# Nanobody substitutions against a glutathione-specific gamma-glutamylcyclotransferase

The starting design was a 126-residue nanobody modelled against glutathione-specific gamma-glutamylcyclotransferase from Saccharospirillum.

Target sequence: MWVFGYGSLIWNPEMAVVEDGAASLAHYRREMCIKATVHRGSPEQPGLVLGIRYQAGGCCEGHAFRLDQAQLQPSLHRLIERELVTDCYVPLWLPIDLSDGRSVSALTMVVNESHPQFVQPDLDDKVEMIRHAVGGRGSSRDYLLNIARHLSENDIRDAEIESLVVRLQSQRNHRHVFE

Starting nanobody: EVQLVESGGGLVQAGDSLRLSCTASGRVSGNNVFAWFRQAPGKEREFVSVILPIFGYTDYADSVRGRFSISADSAKNTVYLQMNSLKPEDTAVYYCAVTKSGSFRRLKNGTGDAHWGQGTQVTVSS

Computed backbone of the complex, before any changes:
Amino acid sequence: MWVFGYGSLIWNPEMAVVEDGAASLAHYRREMCIKATVHRGSPEQPGLVLGIRYQAGGCCEGHAFRLDQAQLQPSLHRLIERELVTDCYVPLWLPIDLSDGRSVSALTMVVNESHPQFVQPDLDDKVEMIRHAVGGRGSSRDYLLNIARHLSENDIRDAEIESLVVRLQSQRNHRHVFE
Amino acid sequence: EVQLVESGGGLVQAGDSLRLSCTASGRVSGNNVFAWFRQAPGKEREFVSVILPIFGYTDYADSVRGRFSISADSAKNTVYLQMNSLKPEDTAVYYCAVTKSGSFRRLKNGTGDAHWGQGTQVTVSS
């Protein structure tokens, strides 16, 4: 069984893995499109968290993990607790391309676009949500910056994440907060 | 709308086996969670087993672990509970339930929104 990671699974899988490597998922893209009201925001000041969505012609670079069959049930339990506590994601079997040239079917957690927490603000609104939101696990800003750092450390470029980081560091956005 | 029909209950002796079936009418998505619960006379409904069919995750109450086995046949929209080494303490009405995968923990704990079957009686004589 293969699992595709595009976010925190890349650097912190919390599963029993027998093989792993760089992989790409065709026709999907990363997006900050899940409204966060608990861990990275509040109901009054929601933040954003990461998902992937279908995009014809797109490509999402990530990491693939082949699970140890002897420890499959404990690994699946941790994956469920981590990713499927809410209905914000749906599990799908999707074809992925491994860096060694194999094509495999991998379990992938894709955004549930029918969920009320699925949102598509424009770039300026995304920046403002991420800039101001704080939740039980910290700020939405720190969440985004941590994603950007780990993707860079894994040699992954992502246009959505990079654009948001550039906008957060903009001089005009710097003065908005409390001045 | 999802409707659930349980079958396979009956009267058996201690040590016997039974196989319960739960068939969903209508299409369930691959992210649905199925569970078995049971309720003995005068007791609260208790969790028995859960399955997430899309990738074969299963879990069991400690009282049935090693004796009961849950499985799914997605082509038939059917979930099974194989009950081996039955004990008089297993006597109950067995209910099938279904919810979305995001409700997994709440369903396992007997809370949250779910569609329930009518139940099937299992009686284990000593």
């Amino acid at each position: 069984m293969w699992v595709f990671g595009y976010g925190s699974l890349i650097w912190n899988p919390e599963m029993a893995v027998v093989e792993d490597g760089a992989a790409s998922l065709a026709h999907y893209r990363r997006e900050m499109c899940i409204k966060a009201t608990v861990h990275r925001g509040s109901p009054e000041q929601p933040g954003l968290v990461l998902g992937i969505r279908y995009q014809a012609g797109g490509c999402c670079e990530g990491h693939a993990f082949r699970l140890d069959q002897a420890q499959l049930q404990p690994s699946l339990h941790r994956l469920i607790e981590r990713e499927l506590v809410t209905d914000c994601y749906v599990p799908l079997w999707l074809p992925i391309d491994l860096s060694d040239g194999r094509s495999v079917s991998a379990l992938t957690m894709v955004v549930n676009e029918s969920h009320p927490q699925f949102v598509q603000p424009d770039l300026d609104d995304k920046v403002e949500m991420i800039r101001h939101a704080v939740g039980g696990r910290g700020s939405s800003r720190d969440y985004l910056l941590n994603i950007a750092r780990h993707l860079s450390e894994n040699d992954i470029r992502d246009a959505e994440i990079e654009s948001l980081v550039v906008r957060l560091q903009s001089q005009r956005n710097h003065r908005h907060v409390f001045e | 709308e999802v409707q659930l029909v349980e079958s396979g209950g009956g009267l058996v002796q201690a040590g016997d086996s039974l196989r319960l079936s739960c068939t969903a009418s209508g299409r369930v998505s691959g992210n649905n969670v199925f569970a078995w619960f049971r309720q003995a006379p005068g007791k609260e409904r208790e969790f028995v087993s859960v399955i997430l069919p899309i990738f074969g995750y299963t879990d069991y109450a400690d009282s049935v672990r090693g004796r009961f086995s849950i499985s799914a046949d997605s082509a038939k929209n059917t979930v099974y509970l194989q009950m081996n080494s039955l004990k008089p303490e297993d006597t109950a009405v067995y209910y099938c339930a279904v919810t979305k995968s995001g409700s997994f923990r709440r369903l396992k704990n007997g809370t949250g929104d779910a569609h329930w079957g009518q139940g099937t009686q299992v009686t284990v004589s000593s």

Numbering is sequential along each chain and follows no antibody scheme. In the nanobody's CDR2, Leu52, Phe55 and Tyr57 gathered around target Ile80, on a helix, while the backbone of Gly56 and Thr58 hydrogen-bonded to target Gln73. Ile54 lay against a target strand at Pro91 and Trp93, and CDR1's Asn31 also met Pro91. CDR3 reached target Ile80, Glu81 and Asp87.

All structures and binding effects here were computed, and only experiments could confirm them. Each mutant was made from, and compared with, the best design so far, and every substitution was in the nanobody.

## Y57S + K100R + S103H

Y57S + K100R + S103H gave a far poorer predicted binder, with no reliable pose. Tyr57 had covered target Leu76, His77 and Ile80, while Lys100 met target Asp87 and Ser103 grazed it. Serine may have been too small to replace the ring, but the CDR3 substitutions could also have contributed.

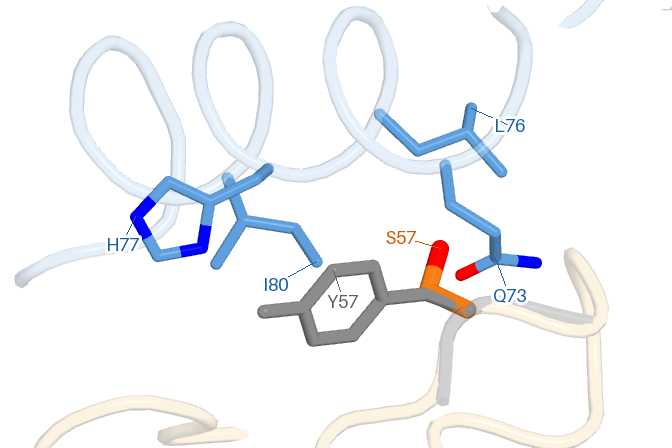
Y57S laid onto the earlier pose, with the old side chain gray, the new one orange, and target Gln73, Leu76, His77 and Ile80 blue. In every panel, a dashed line is a polar contact in that particular model; the text counts only contacts that most of the models share.

## Y57F + G102L

With Y57F + G102L, predicted affinity rose, and both were carried forward. Phe57 lost tyrosine's hydrogen bond to target His77 but kept the ring's contacts along the helix. Leu102 retained a backbone hydrogen bond to target Asp87 and added contact with Leu84 and Pro91. Binder Ser101 also gained a hydrogen bond to Asp87. Burying a nonpolar side chain where glycine had none plausibly helped, though neither substitution was tested alone.

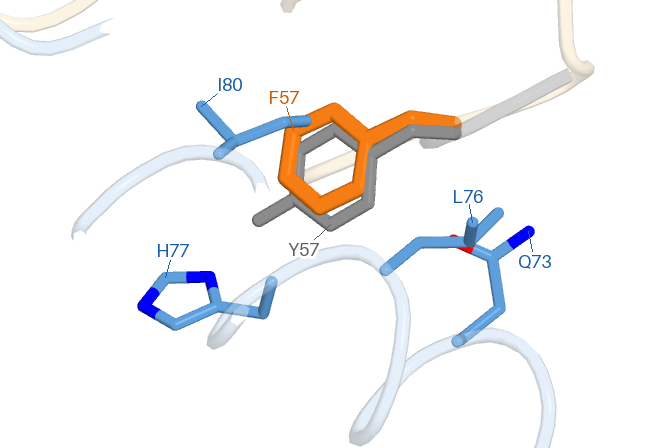
Y57F beside target Gln73, Leu76, His77 and Ile80.

## F104L

F104L was predicted to boost binding and was kept. Leucine rested against target Ile80, as phenylalanine had, while binder Arg105 lost its salt bridge to target Glu81. The smaller hydrophobic side chain may have fitted more comfortably, but the contacts did not explain the gain.

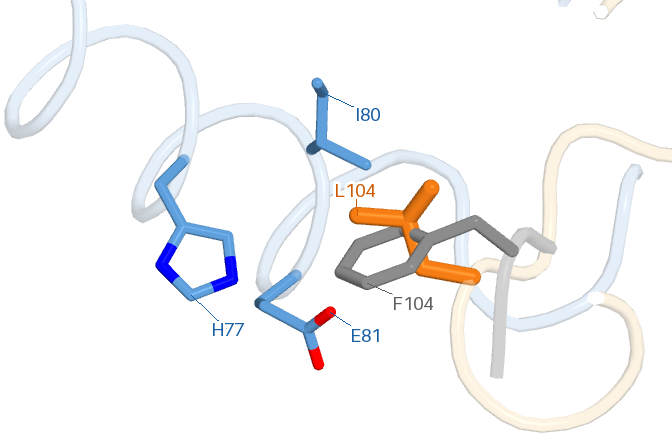
F104L with target His77, Ile80 and Glu81.

## F55L + T58N + L104E

Predicted affinity fell with F55L + T58N + L104E. Leu55 kept contact with target Ile80, Pro91 and Leu107 but lost the ring's reach to Leu76 and Leu84. Asn58 preserved the backbone bond to target Gln73. Glu104 gave up packing against target Ile80 and placed a negative charge near Glu81, a likely penalty even though binder Arg105 regained its salt bridge.

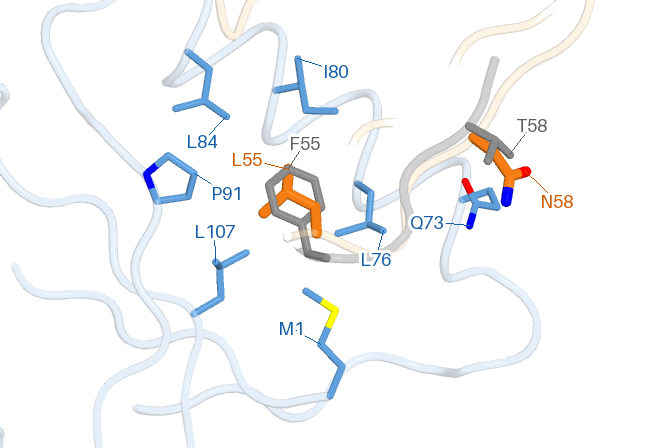
F55L and T58N among target Met1, Gln73, Leu76, Ile80, Leu84, Pro91 and Leu107.

## F55L + F57P + R106F

F55L + F57P + R106F was predicted to diminish binding greatly, and the mutant could not be placed with confidence. It removed the CDR2 rings that had met target Leu76 and Ile80, along with Arg106, a salt-bridge partner of target Asp87. Proline might also have distorted the CDR2 backbone.

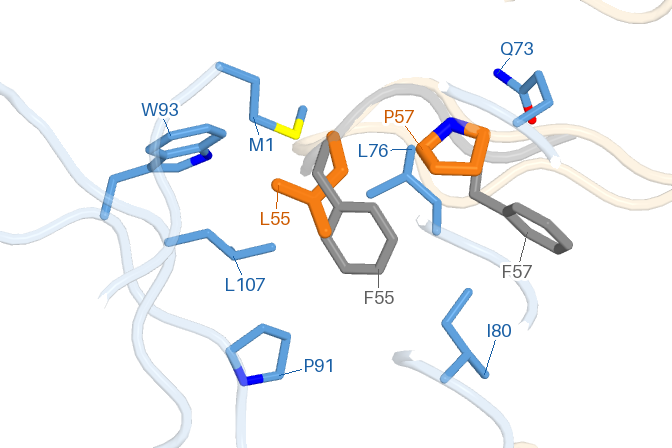
F55L and F57P laid onto the earlier pose, with target Met1, Gln73, Leu76, Ile80, Pro91, Trp93 and Leu107.

## I54V + G56Y

The I54V + G56Y mutant was a much poorer predicted binder. The shorter Val54 lost contact with target Pro91, while Tyr56 gained contact with target Trp93. The backbone bonds to Trp93 and Gln73 survived. Reduced packing at 54 or the loss of glycine's flexibility at 56 may have outweighed the new contact.

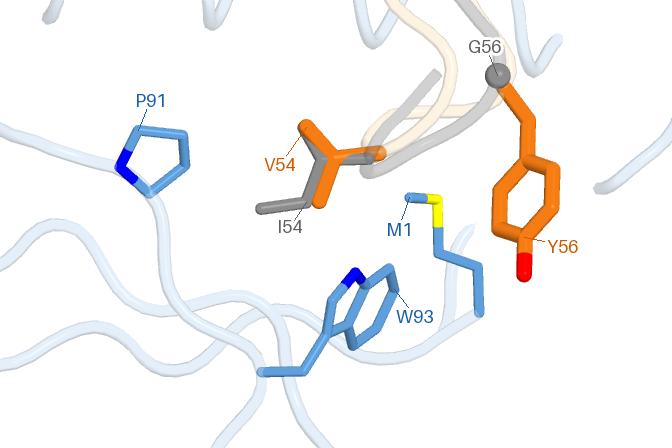
G56Y and I54V near target Met1, Pro91 and Trp93.

## F57W + T58G + L102I

Predicted affinity fell steeply for F57W + T58G + L102I, and no dependable pose emerged. Phe57 had lain along the target helix, Thr58 had bonded to target Gln73, and Leu102 had spanned target Leu84 and Pro91. A larger ring, a looser backbone or altered branching could each have disturbed that fit.

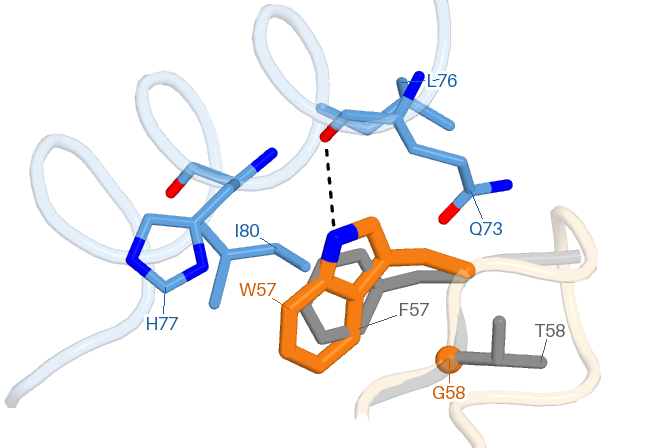
F57W and T58G with target Gln73, Leu76, His77 and Ile80.

## D59F + S101D

D59F + S101D made a far poorer predicted binder whose placement was uncertain. Asp59 had only brushed target His77, whereas Ser101 had hydrogen-bonded to target Asp87. A carboxylate at 101 could have repelled Asp87, although the phenylalanine's effect was not separated.

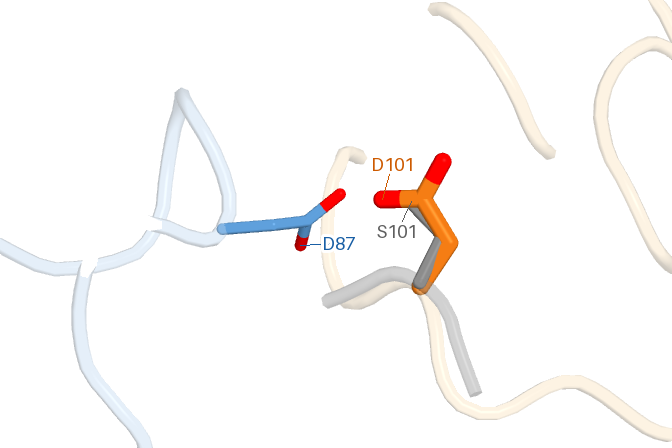
S101D laid onto the earlier pose beside target Asp87.

## F55L + T58S + L104N

With F55L + T58S + L104N, predicted affinity fell sharply. Leu55 again lost target Leu76 and Leu84, and Ser58 kept the backbone bond to Gln73. Asn104 only skimmed target His77, Ile80 and Glu81. As with glutamate, a polar residue at 104 had weakened the contact with Ile80, suggesting a preference for nonpolar packing there.

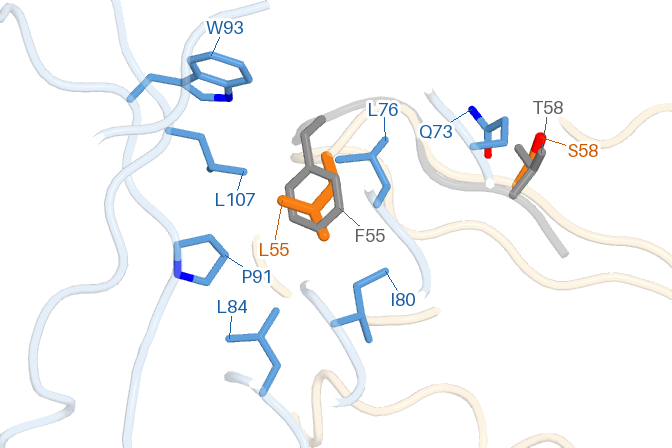
F55L and T58S among target Gln73, Leu76, Ile80, Leu84, Pro91, Trp93 and Leu107.

## I54N

I54N alone was predicted to diminish binding severely. Asn54 held the backbone bond to target Trp93 but lost isoleucine's contact with Pro91. In this background its amide gained no hydrogen bond to the target, which may have left the lost packing uncompensated. A new bond from binder Ser103 to the backbone of target Val85 did not rescue the mutant.

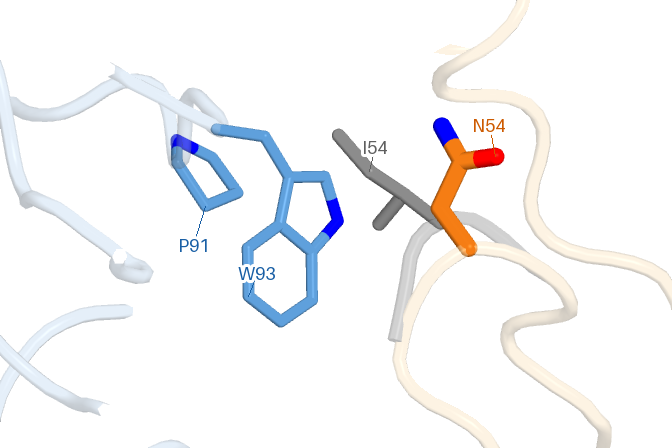
I54N beside target Pro91 and Trp93.

## F57W + R106H

F57W + R106H yielded a much poorer predicted binder, without a trustworthy pose. Tryptophan may have been an awkward replacement for Phe57 against target Leu76, His77 and Ile80. Histidine, shorter than arginine and mostly neutral, was also unlikely to sustain the salt bridge to target Asp87.

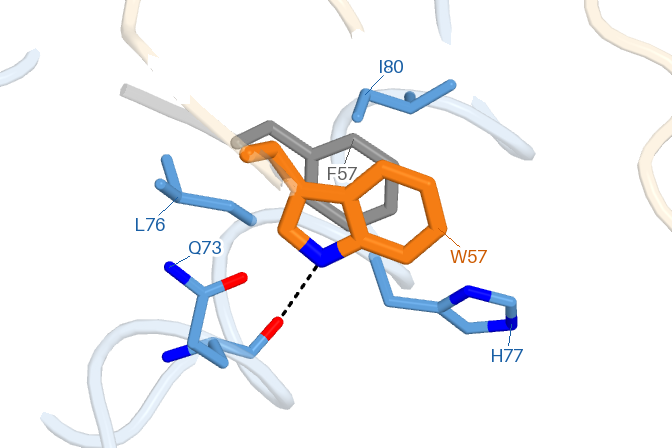
F57W with target Gln73, Leu76, His77 and Ile80.

## L52I + F55L + S103N

Predicted affinity rose with L52I + F55L + S103N, which became the best design so far. Ile52 drew back from target Ile80, and Leu55 again covered only Ile80, Pro91 and Leu107 of the target. Asn103 settled against target Val85, on a loop that serine had merely grazed. That contact may have helped, but its contribution was not isolated. The result also cautioned against blaming F55L alone for earlier losses.

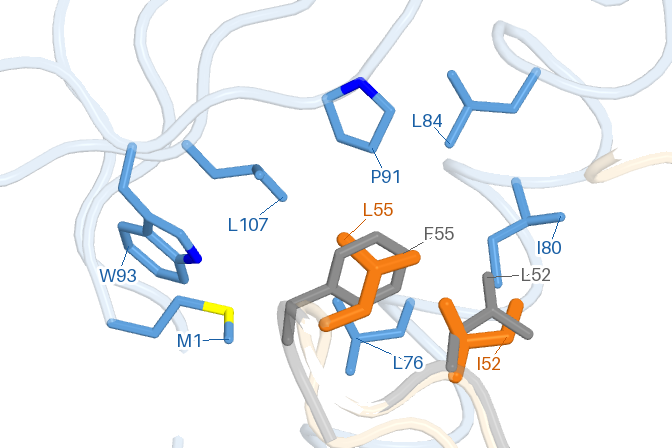
F55L and L52I among target Met1, Leu76, Ile80, Leu84, Pro91, Trp93 and Leu107.

## I54N + T58R + L107I

I54N + T58R + L107I gave a better predicted binder, and all three were carried forward. Asn54 gave up isoleucine's packing against target Pro91 and Trp93, but now added a side-chain hydrogen bond to Trp93 alongside the backbone bond. Arg58 kept the backbone bond to target Gln73, and binder position 107 had no consistent target contact before or after. A partner for the amide might explain why asparagine was tolerated here, although both the background and the accompanying substitutions differed.

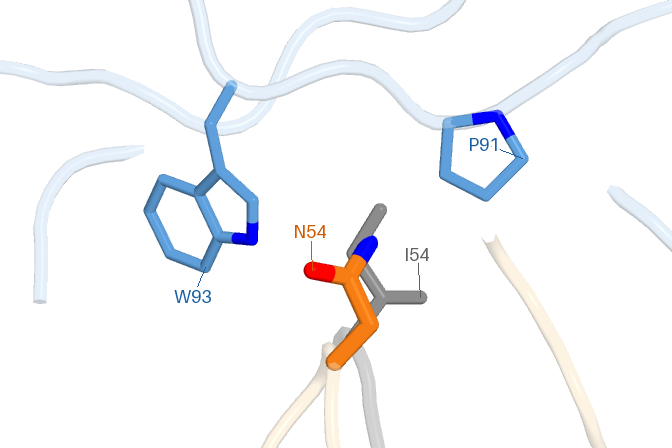
I54N with target Pro91 and Trp93.

## R58I + N103S + K108Y

R58I + N103S + K108Y left predicted affinity essentially unchanged and was not adopted. Ile58 maintained the backbone bond to target Gln73, while Ser103 loosened the contact with target Val85. Tyr108 hydrogen-bonded to target His77, which lysine had scarcely reached, and binder Leu104 gained contact with His77 and Glu81. Gains on the helix may have offset the loss at the loop.

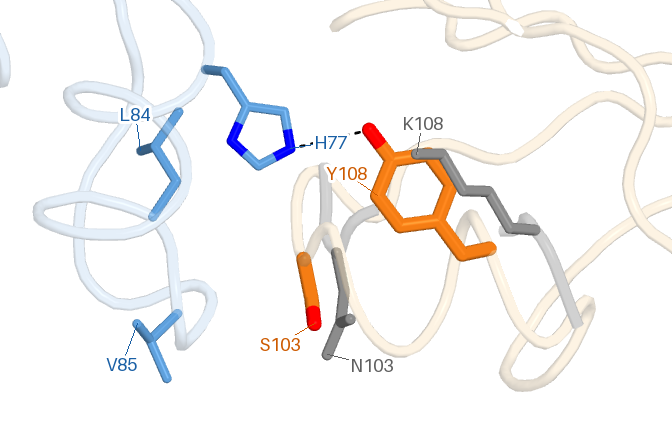
N103S and K108Y near target His77, Leu84 and Val85.

## I52T + L55H + L102D

I52T + L55H + L102D was predicted to diminish binding greatly. The nanobody took a different pose, with Thr52 and His55 hydrogen-bonding to target Glu14, and Asp102 forming a salt bridge with target Arg149 and a hydrogen bond to His150. Replacing the leucines with polar residues probably spoiled the match to the nonpolar patch around target Ile80, Leu84 and Pro91.

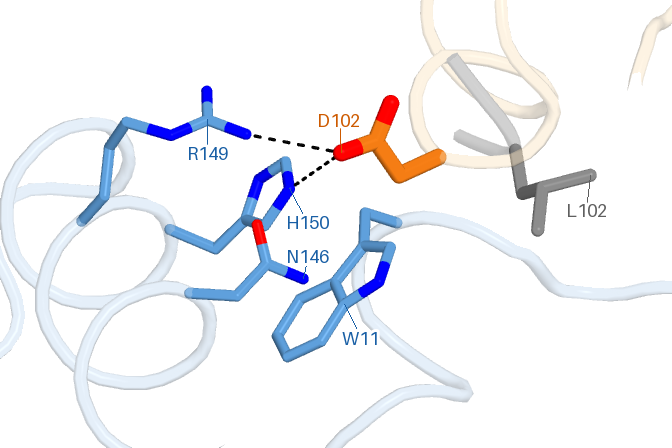
L102D with the old binder laid onto the new pose, beside target Trp11, Asn146, Arg149 and His150.

## F57W + N103L + L104I

Predicted affinity fell a long way with F57W + N103L + L104I. Trp57 met the same helix residues as phenylalanine, and Leu103 extended from target Val85 to Thr86 and Asp87. Ile104, however, hardly reached target Ile80. That loss or the larger ring may have been responsible, and wider contact along the loop did not compensate.

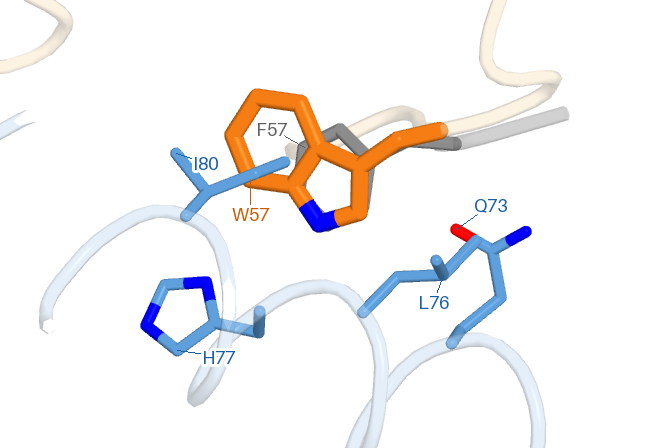
F57W against target Gln73, Leu76, His77 and Ile80.

## N31Q + L102V + G112S

The N31Q + L102V + G112S mutant was a far poorer predicted binder. Gln31 lost asparagine's packing against target Pro91 and its hydrogen bond to that residue's backbone. Val102 still met target Leu84 but no longer reached Pro91, and position 112 made no stable target contact in either form. Uncovering Pro91 was the likeliest cause.

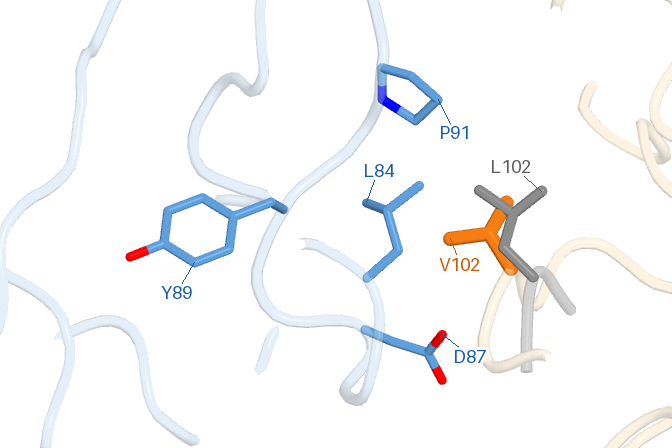
L102V with target Leu84, Asp87, Tyr89 and Pro91.

## The resulting design and what the predictions favor

The best design overall came from the I54N + T58R + L107I mutant and differed from the start by L52I + I54N + F55L + Y57F + T58R + G102L + S103N + F104L + L107I. It was a far better predicted binder than the starting nanobody, with a confidently modelled interface.

Final nanobody: EVQLVESGGGLVQAGDSLRLSCTASGRVSGNNVFAWFRQAPGKEREFVSVIIPNLGFRDYADSVRGRFSISADSAKNTVYLQMNSLKPEDTAVYYCAVTKSLNLRRIKNGTGDAHWGQGTQVTVSS

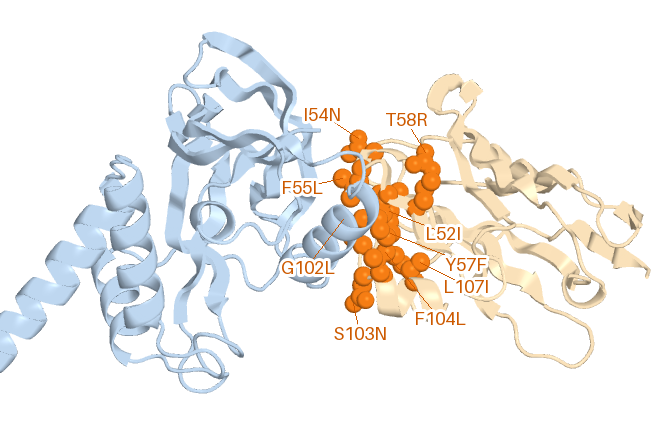
The whole final complex, with the target pale blue, the binder pale orange and side chains that differ from the start as orange spheres.

The predictions favor nonpolar coverage of the target surface running from Leu76 and Ile80 to Leu84 and Pro91. In the binder, that means phenylalanine at 57 along the helix, leucine at 104 against Ile80, and leucine at 102, long enough to span Leu84 and Pro91. Position 55 accommodates leucine or phenylalanine.

Around that core, they favor polar groups with partners: binder Asn31 at target Pro91, and backbone hydrogen bonds from 54 to target Trp93 and from Gly56 and 58 to target Gln73. The bond from 58 survives varied side chains. Position 54 appears to need either isoleucine's packing or an asparagine able to bond to Trp93, and Asn103 supplies contact with target Val85.

The predictions argue against polar replacements for the leucines at 102 and 104, acidic residues near target Glu81 or Asp87, and uncompensated loss of Pro91 contact. Serine, proline or tryptophan at 57, valine or isoleucine at 102, isoleucine at 104, and replacement of Gly56 or Arg106 appeared only in much poorer predicted binders. Most of these substitutions came in combinations, so their individual effects remain inferences.